# Side-chain replacements in a minibinder against a Blastocystis glutaredoxin domain-containing protein

Target, the Blastocystis glutaredoxin domain-containing protein: MDYCILLTSNLDSRYLNNVNMLKTYFENRGIPYDEIDGAESKNRKLRDILMKVAVDNGGKAEYPSLFIMRSNRNIQFVGNWHRIQMILDNDCISPEDLKKMPEVYTFGRYFRDIL

Starting binder: MKLKKKGGKAKFFLVAINILEDGKVTEESRELLEDLFTEEERELVLEAVELYQKGEFDKVMELYEWFEEKKEELNQ

Co-folded model of the target and the binder:
């Protein structure tokens, strides 16, 4: 029911390899996601909706941006690239150590809240 | 779970939620529907908005899953 929305641009190569790595990570972990290409003209208004969500929630209007659709009803902004990278880095923390760090963001925790 | 097609599910639900938050189909939302969706798909998006308004969230997911199943049958 919950899934990621990844807002990218095929005209912005700055994070191209990182975005491809993130998609592979989601696929390997079974994290469902959709990708929206913000450079496509038909997606322009949808891009603007998502960028407003990002800016309204402490982010920037930048590519890539990551969101989670919760229960097909609510959209949660996760972050722009540097925050995404931090969350990926936190996945290297052992489950035992994570128990001691309830404030640390990981993708496992973002999807744990589905319960 | 079947790997999702690029962007199609997100487009459906984001547009429906946007219309729900506006409380009506604005001119901007009409253009968005026309840019992204066929006539049949637009009808389903608007049905989803009505279900959201009634609080029938599980039925919105059932509506989308039924539509995805029919699309796959038609691709044969």

All structures and binding outcomes described here were predicted from models of the target–binder complex, and none was measured.

## Design 1: F13H

F13, in the binder's first helix, rested against N72 in the starting complex's target chain. The F13H mutant was predicted to bind the target far more avidly than the starting sequence, and it became the parent sequence.

H13 lay against target Y3 and formed a hydrogen bond with it. Elsewhere, binder K9 gained a backbone hydrogen bond to Y3, while binder A10 and L20 reached target I36 and R73, respectively. Histidine keeps a flat ring but adds polar nitrogens, which probably suited it to a tyrosine neighbor and helped seat the helix.

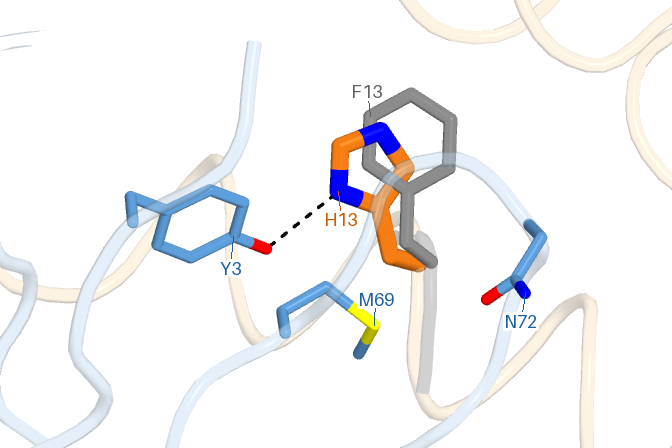
F13H near target Y3, M69 and N72, with the old side chain in gray, the new one in orange and target residues in blue. Dashes in these pictures mark polar contacts in a single prediction; the discussion ignores those that don't recur across predictions.

## Design 2: L14V and E28Q

Binder L14, in helix 1, sat in a hydrophobic patch formed by target I5, L46, L50 and M69. E28, in helix 2, made a salt bridge with target K45. The model suggested that the two replacements had little effect on recognition of the target, and the parent sequence was retained.

V14 kept L46 and L50 but exchanged I5 and M69 for target I75. Neutral Q28 only grazed K45, which paired with binder E31 instead. The smaller hydrophobic residue and the substitute salt bridge may have made up for what was lost.

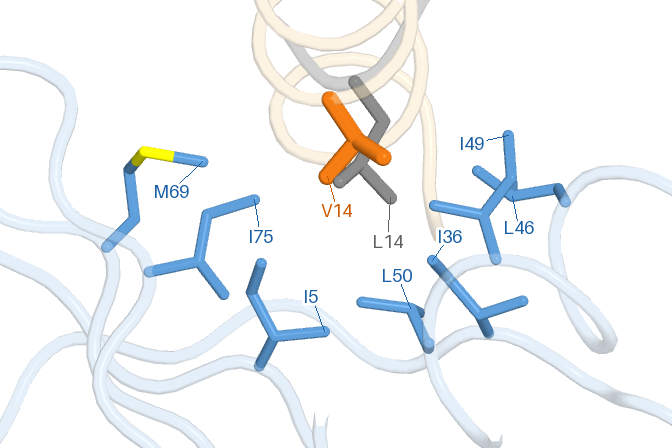
L14V among target I5, L46, L50, M69 and I75.

## Design 3: M61E

M61, in the binder's fourth helix, lay against target M1 and Y3. Of the parent sequence and the M61E variant, the better predicted binder was the parent, by a wide margin.

The variant yielded no reliable complex, so its contacts could not be read. A carboxylate would probably be costly to shield from water between a methionine and an aromatic ring.

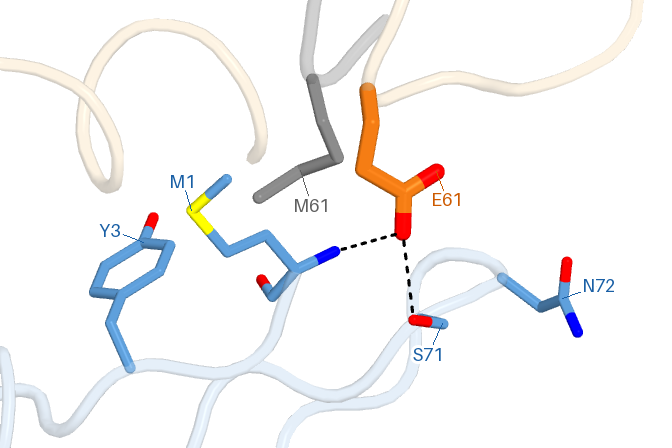
M61E beside target M1, Y3, S71 and N72.

## Design 4: A10L and L32E

Binder A10, in helix 1, fitted against target I5, D34 and I36, with a backbone hydrogen bond to D34. L32, in helix 2, leaned on target K45. Predicted affinity for the double mutant was severely compromised, and it was set aside.

The model could not place this binder with confidence. Leucine may have been too large for the close approach to the target's strands, or glutamate may have removed useful nonpolar contact. The two effects could not be separated.

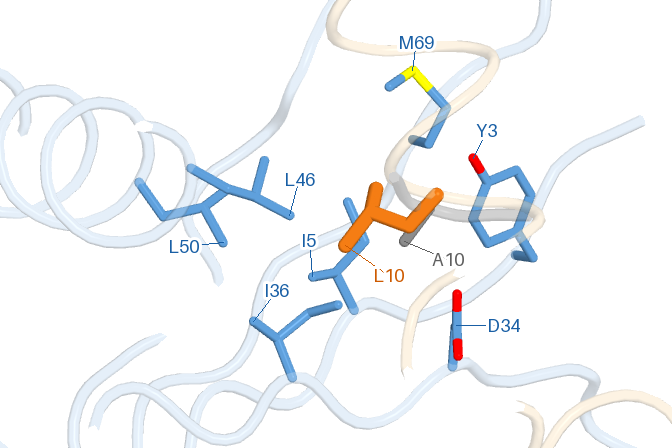
A10L near target I5, D34 and I36.

## Design 5: K11Y

K11, in the binder's first helix, touched target L46. Carrying K11Y, the binder was expected to bind worse than the parent sequence, which stayed in place.

Y11 contacted target I36, N43 and L46 and hydrogen-bonded to N43. These added contacts did not explain the decline, although a rigid ring may have fitted less comfortably than a flexible chain.

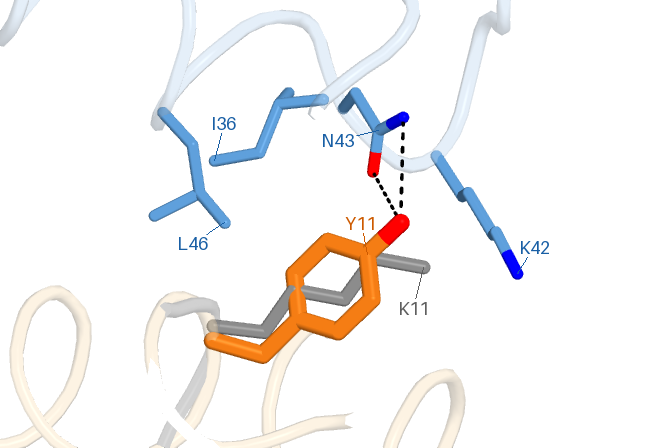
K11Y with target I36, K42, N43 and L46.

## Design 6: N18F and M61K

Binder N18, in helix 1, touched target I49, while M61 lay on target M1 and Y3. Against the target, the doubly replaced form performed far worse in the predictions than the parent sequence and was discarded.

F18 still touched I49, but K61 left Y3 and scarcely reached M1. Binder F57 also lost contact with target S71. The changes pointed toward a charge being unwelcome at position 61, as in design 3, though N18F could have contributed.

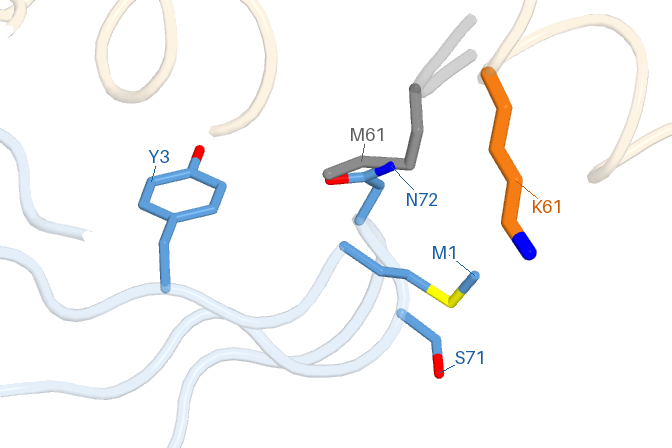
M61K beside target M1, Y3, S71 and N72.

## Design 7: K11M

This design replaced binder K11, the neighbor of target L46, with methionine. The K11M mutant was predicted to bind about as avidly as the parent sequence, so the lysine was kept.

M11 preserved the L46 contact, and binder H13 additionally touched target M69. Together with design 5, this suggested that a slender, flexible chain mattered more here than a positive charge.

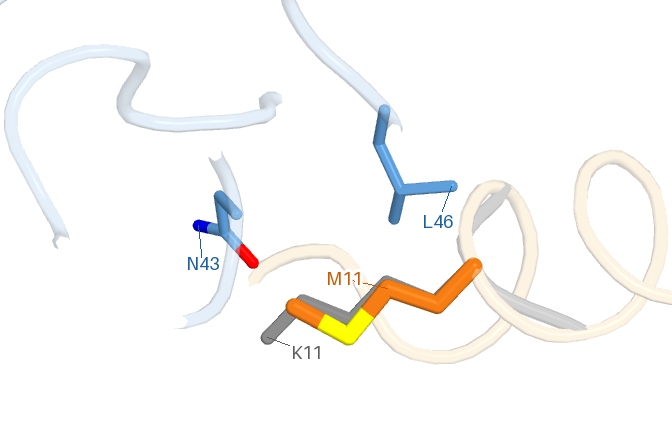
K11M next to target N43 and L46.

## Design 8: L36H and K59E

Binder L36, in helix 2, rested on target K42 and L46. K59, in the loop before helix 4, had no persistent contact with the target. The model suggested that the two replacements enhanced recognition, and both joined F13H in the new parent sequence.

H36 kept the leucine's neighbors, added target N43 and hydrogen-bonded to the K42 backbone. E59 settled against target S71. Binder H13 gained target M69 and binder E31 formed a salt bridge with target K45, whereas L14 lost target I5 and M69, and N18 lost target I49. Histidine plausibly suited a site with both polar and nonpolar groups, but neither replacement was tested alone, so the credit belonged to the pair.

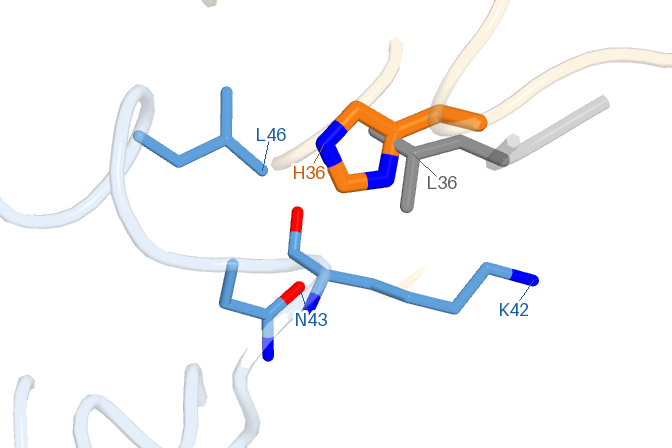
L36H against target K42, N43 and L46.

## Design 9: L14V and D35E

Binder L14 now contacted target L46 and L50, and D35, in helix 2, only brushed target K42 and K45. Between the parent sequence and this variant, neither was clearly the better predicted binder, and the parent was kept.

V14 touched target L46 and I49, the longer E35 rested against K45, and binder Y52 gained contact with target R73. As in design 2, the hydrophobic patch appeared to accept valine, although a second replacement again accompanied it.

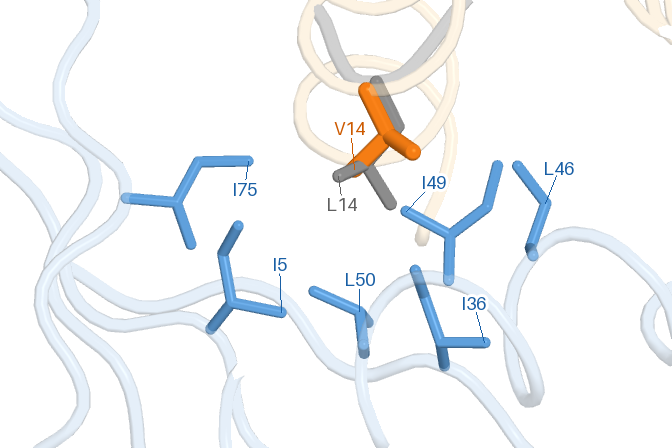
L14V near target L46, I49 and L50.

## Design 10: D35Y and H36W

Binder D35 lay just within reach of target K42 and K45. Adjacent H36 contacted target K42, N43 and L46 and held the K42 backbone through a hydrogen bond. With both replaced, predicted affinity fell sharply, and the variant was dropped.

No dependable binding mode emerged. Two large aromatic residues may have crowded the target helix, and the pair also removed a negative charge near its lysines and the histidine's hydrogen bond. Either replacement could have been responsible.

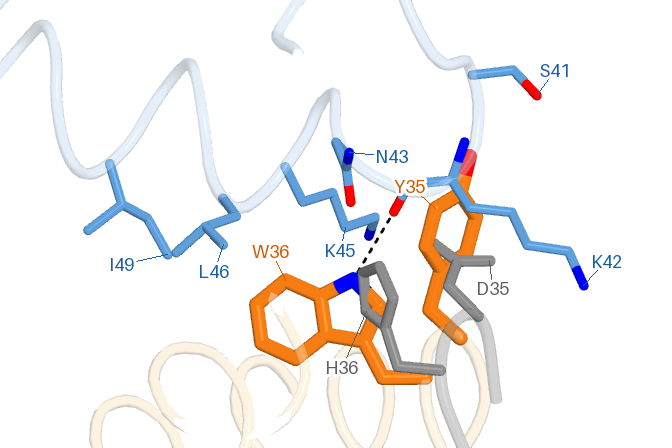
H36W and D35Y facing target K42, N43, K45 and L46.

## Design 11: K11Y

Tyrosine was introduced at position 11 again, now in the parent sequence containing H36 and E59, where K11 still touched target L46. Carrying K11Y, this binder was expected to bind far worse than its parent and was not kept.

This time the complex could not be modeled with confidence. The result agreed with design 5 in suggesting a poor fit for the ring, perhaps aggravated by binder H36 occupying the same area around target N43 and L46.

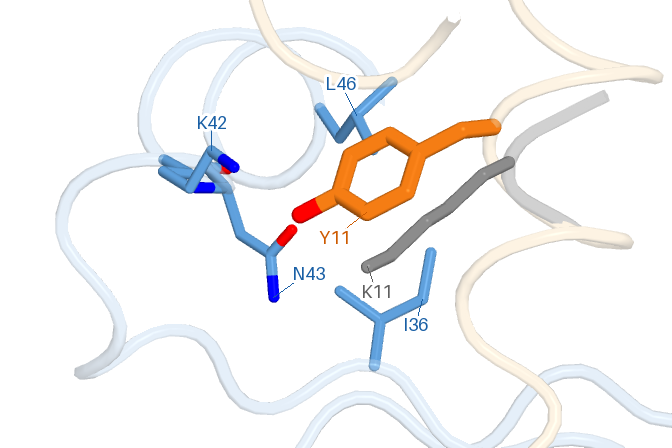
K11Y near target I36, K42, N43 and L46, with the variant overlaid on the earlier design's pose.

## Design 12: L14F and M61K

Binder L14 lay on target L46 and L50, while M61 was now nestled among target M1, Y3, M69, R70 and S71. Against the target, the double mutant was computed to perform much worse than the parent sequence, which was retained.

Its position on the target was uncertain. Phenylalanine might have overfilled a site that accepted leucine and valine, but M61K had also been part of unfavorable design 6, so L14F could not be blamed on this evidence.

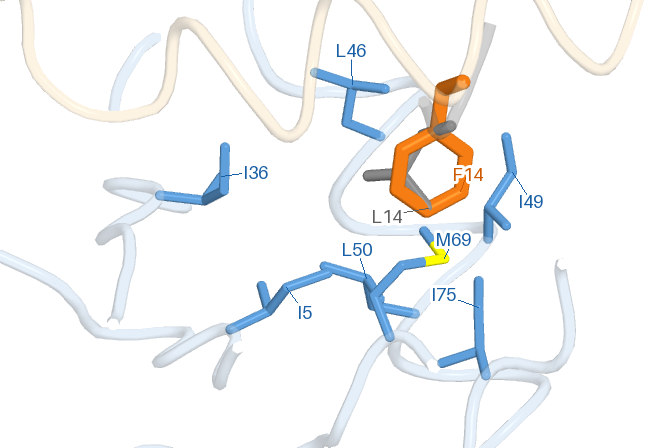
L14F among target I5, L46, I49, L50 and M69.

## Design 13: L14P

Proline replaced binder L14, which contacted target L46 and L50 from within helix 1. The L14P mutant was predicted to bind far less avidly than the parent sequence and was discarded.

No credible complex was obtained. Proline lacks the amide hydrogen needed for helical hydrogen bonding, so it probably distorted the helix that presented A10, H13 and I17 to the target.

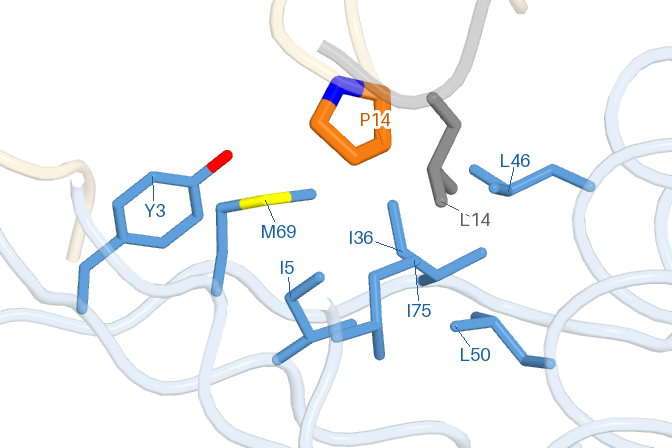
L14P near target I5, L46, L50 and M69.

## Design 14: L32F

Binder L32, in helix 2, rested against target K45 and L46. The model suggested that L32F greatly hindered recognition of the target, and the leucine was kept.

The variant had no well-defined placement. Since both residues are hydrophobic, size or shape was the likely difficulty. Glutamate here had also been part of an unfavorable pair in design 4, consistent with a preference for a medium-sized aliphatic residue.

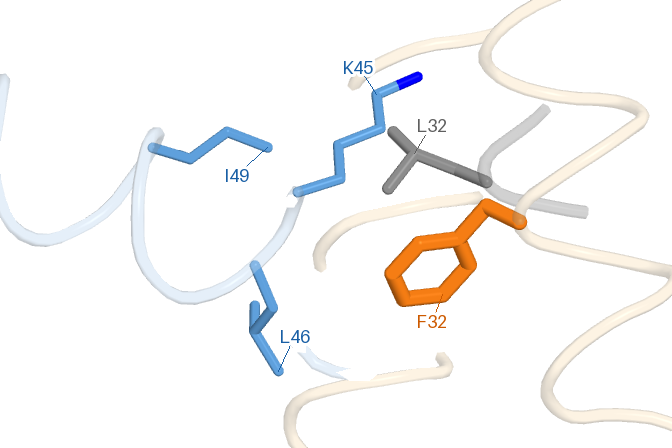
L32F beside target K45, L46 and I49.

## Design 15: M61K

Lysine alone replaced binder M61, which contacted target M1, Y3, M69, R70 and S71. Of the two sequences, the better predicted binder was the parent, and it remained in use.

K61 kept M1, M69 and R70 and formed a salt bridge with target D2, but lost Y3 and S71. Binder V60 lost its contact and backbone hydrogen bond with S71, and binder H13 lost M69. A new salt bridge from binder E21 to target R73 and a hydrogen bond from binder E59 to the backbone of target N72 evidently did not compensate. With both glutamate and lysine disfavored, this site appeared to need an uncharged, hydrophobic side chain.

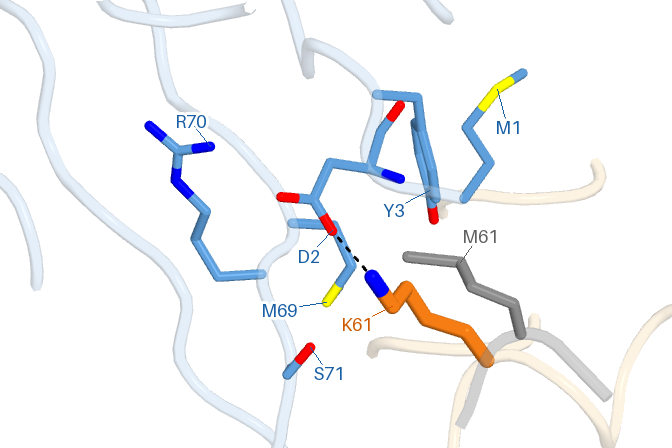
M61K among target M1, D2, Y3, M69, R70 and S71.

## Design 16: V60I

Binder V60, in helix 4, touched target S71 and R73 and made a backbone-to-backbone hydrogen bond with S71. Predicted affinity for V60I was essentially unaltered, and the valine was retained.

I60 preserved these interactions, and binder Y52 gained contact with R73. Because the hydrogen bond involved only the main chain, a similar branched side chain probably made little difference.

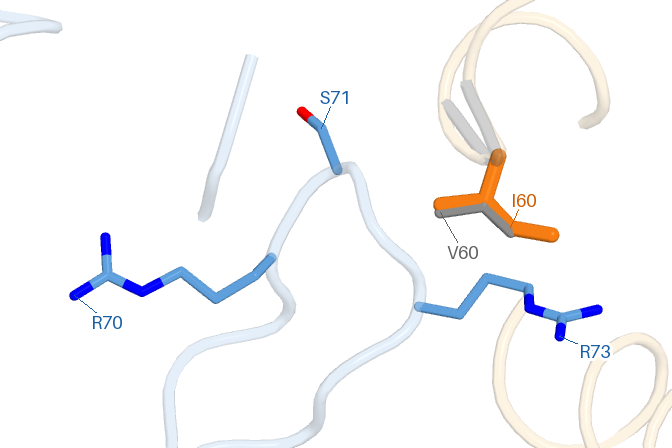
V60I beside target R70, S71 and R73.

## What the target favors in a binder

The best sequence overall was design 8, carrying F13H, L36H and K59E. Its modeled interface was confident, and its predicted binding was far better than that of the starting binder.

Final binder: MKLKKKGGKAKFHLVAINILEDGKVTEESRELLEDHFTEEERELVLEAVELYQKGEFDEVMELYEWFEEKKEELNQ

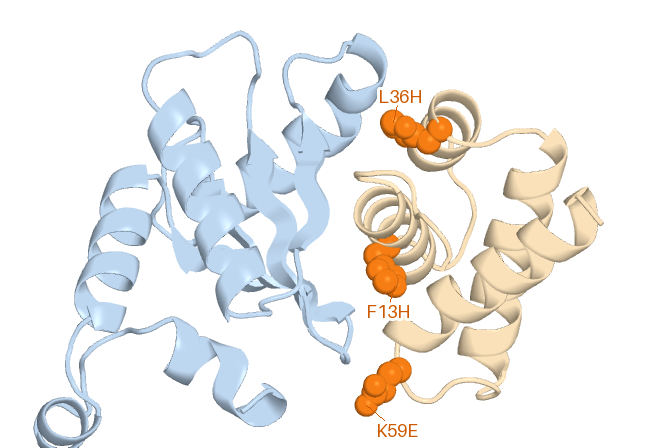
The whole final complex, with the target in pale blue, the binder in pale orange and side chains that differ from the start as orange spheres.

The predictions favored a close fit of the binder's first helix against the target's strands. Binder residues 7 to 10 made hydrogen bonds to target D34 through backbone groups, K6 paired with target E35, and small A10 lay against target I5 and I36. Histidine at position 13, able both to lie against target Y3 and to hydrogen-bond with it, gave the largest predicted gain.

Along the target helix bearing K42 to L50, the models favored a flexible lysine or methionine at binder position 11, leucine or valine at 14, and leucine at 32, with E31 pairing with target K45. Histidine at 36 and glutamate at 59 were favored as a pair. Around target M1, Y3 and M69 to R73, the preferred residues were methionine at 61 and valine or isoleucine at 60, with binder I17 and L20 resting on R73.

The predictions argued against a charge of either sign at 61, proline at 14, tyrosine at 11 and phenylalanine at 32. Larger residues at 10, 14, 18, 35 and 36 appeared only in unfavorable pairs, apart from the tolerated D35E and favored L36H, and so remained suspect without being individually excluded. Added contacts alone did not ensure better predicted binding; the models favored side chains whose size and polarity matched the surface they faced.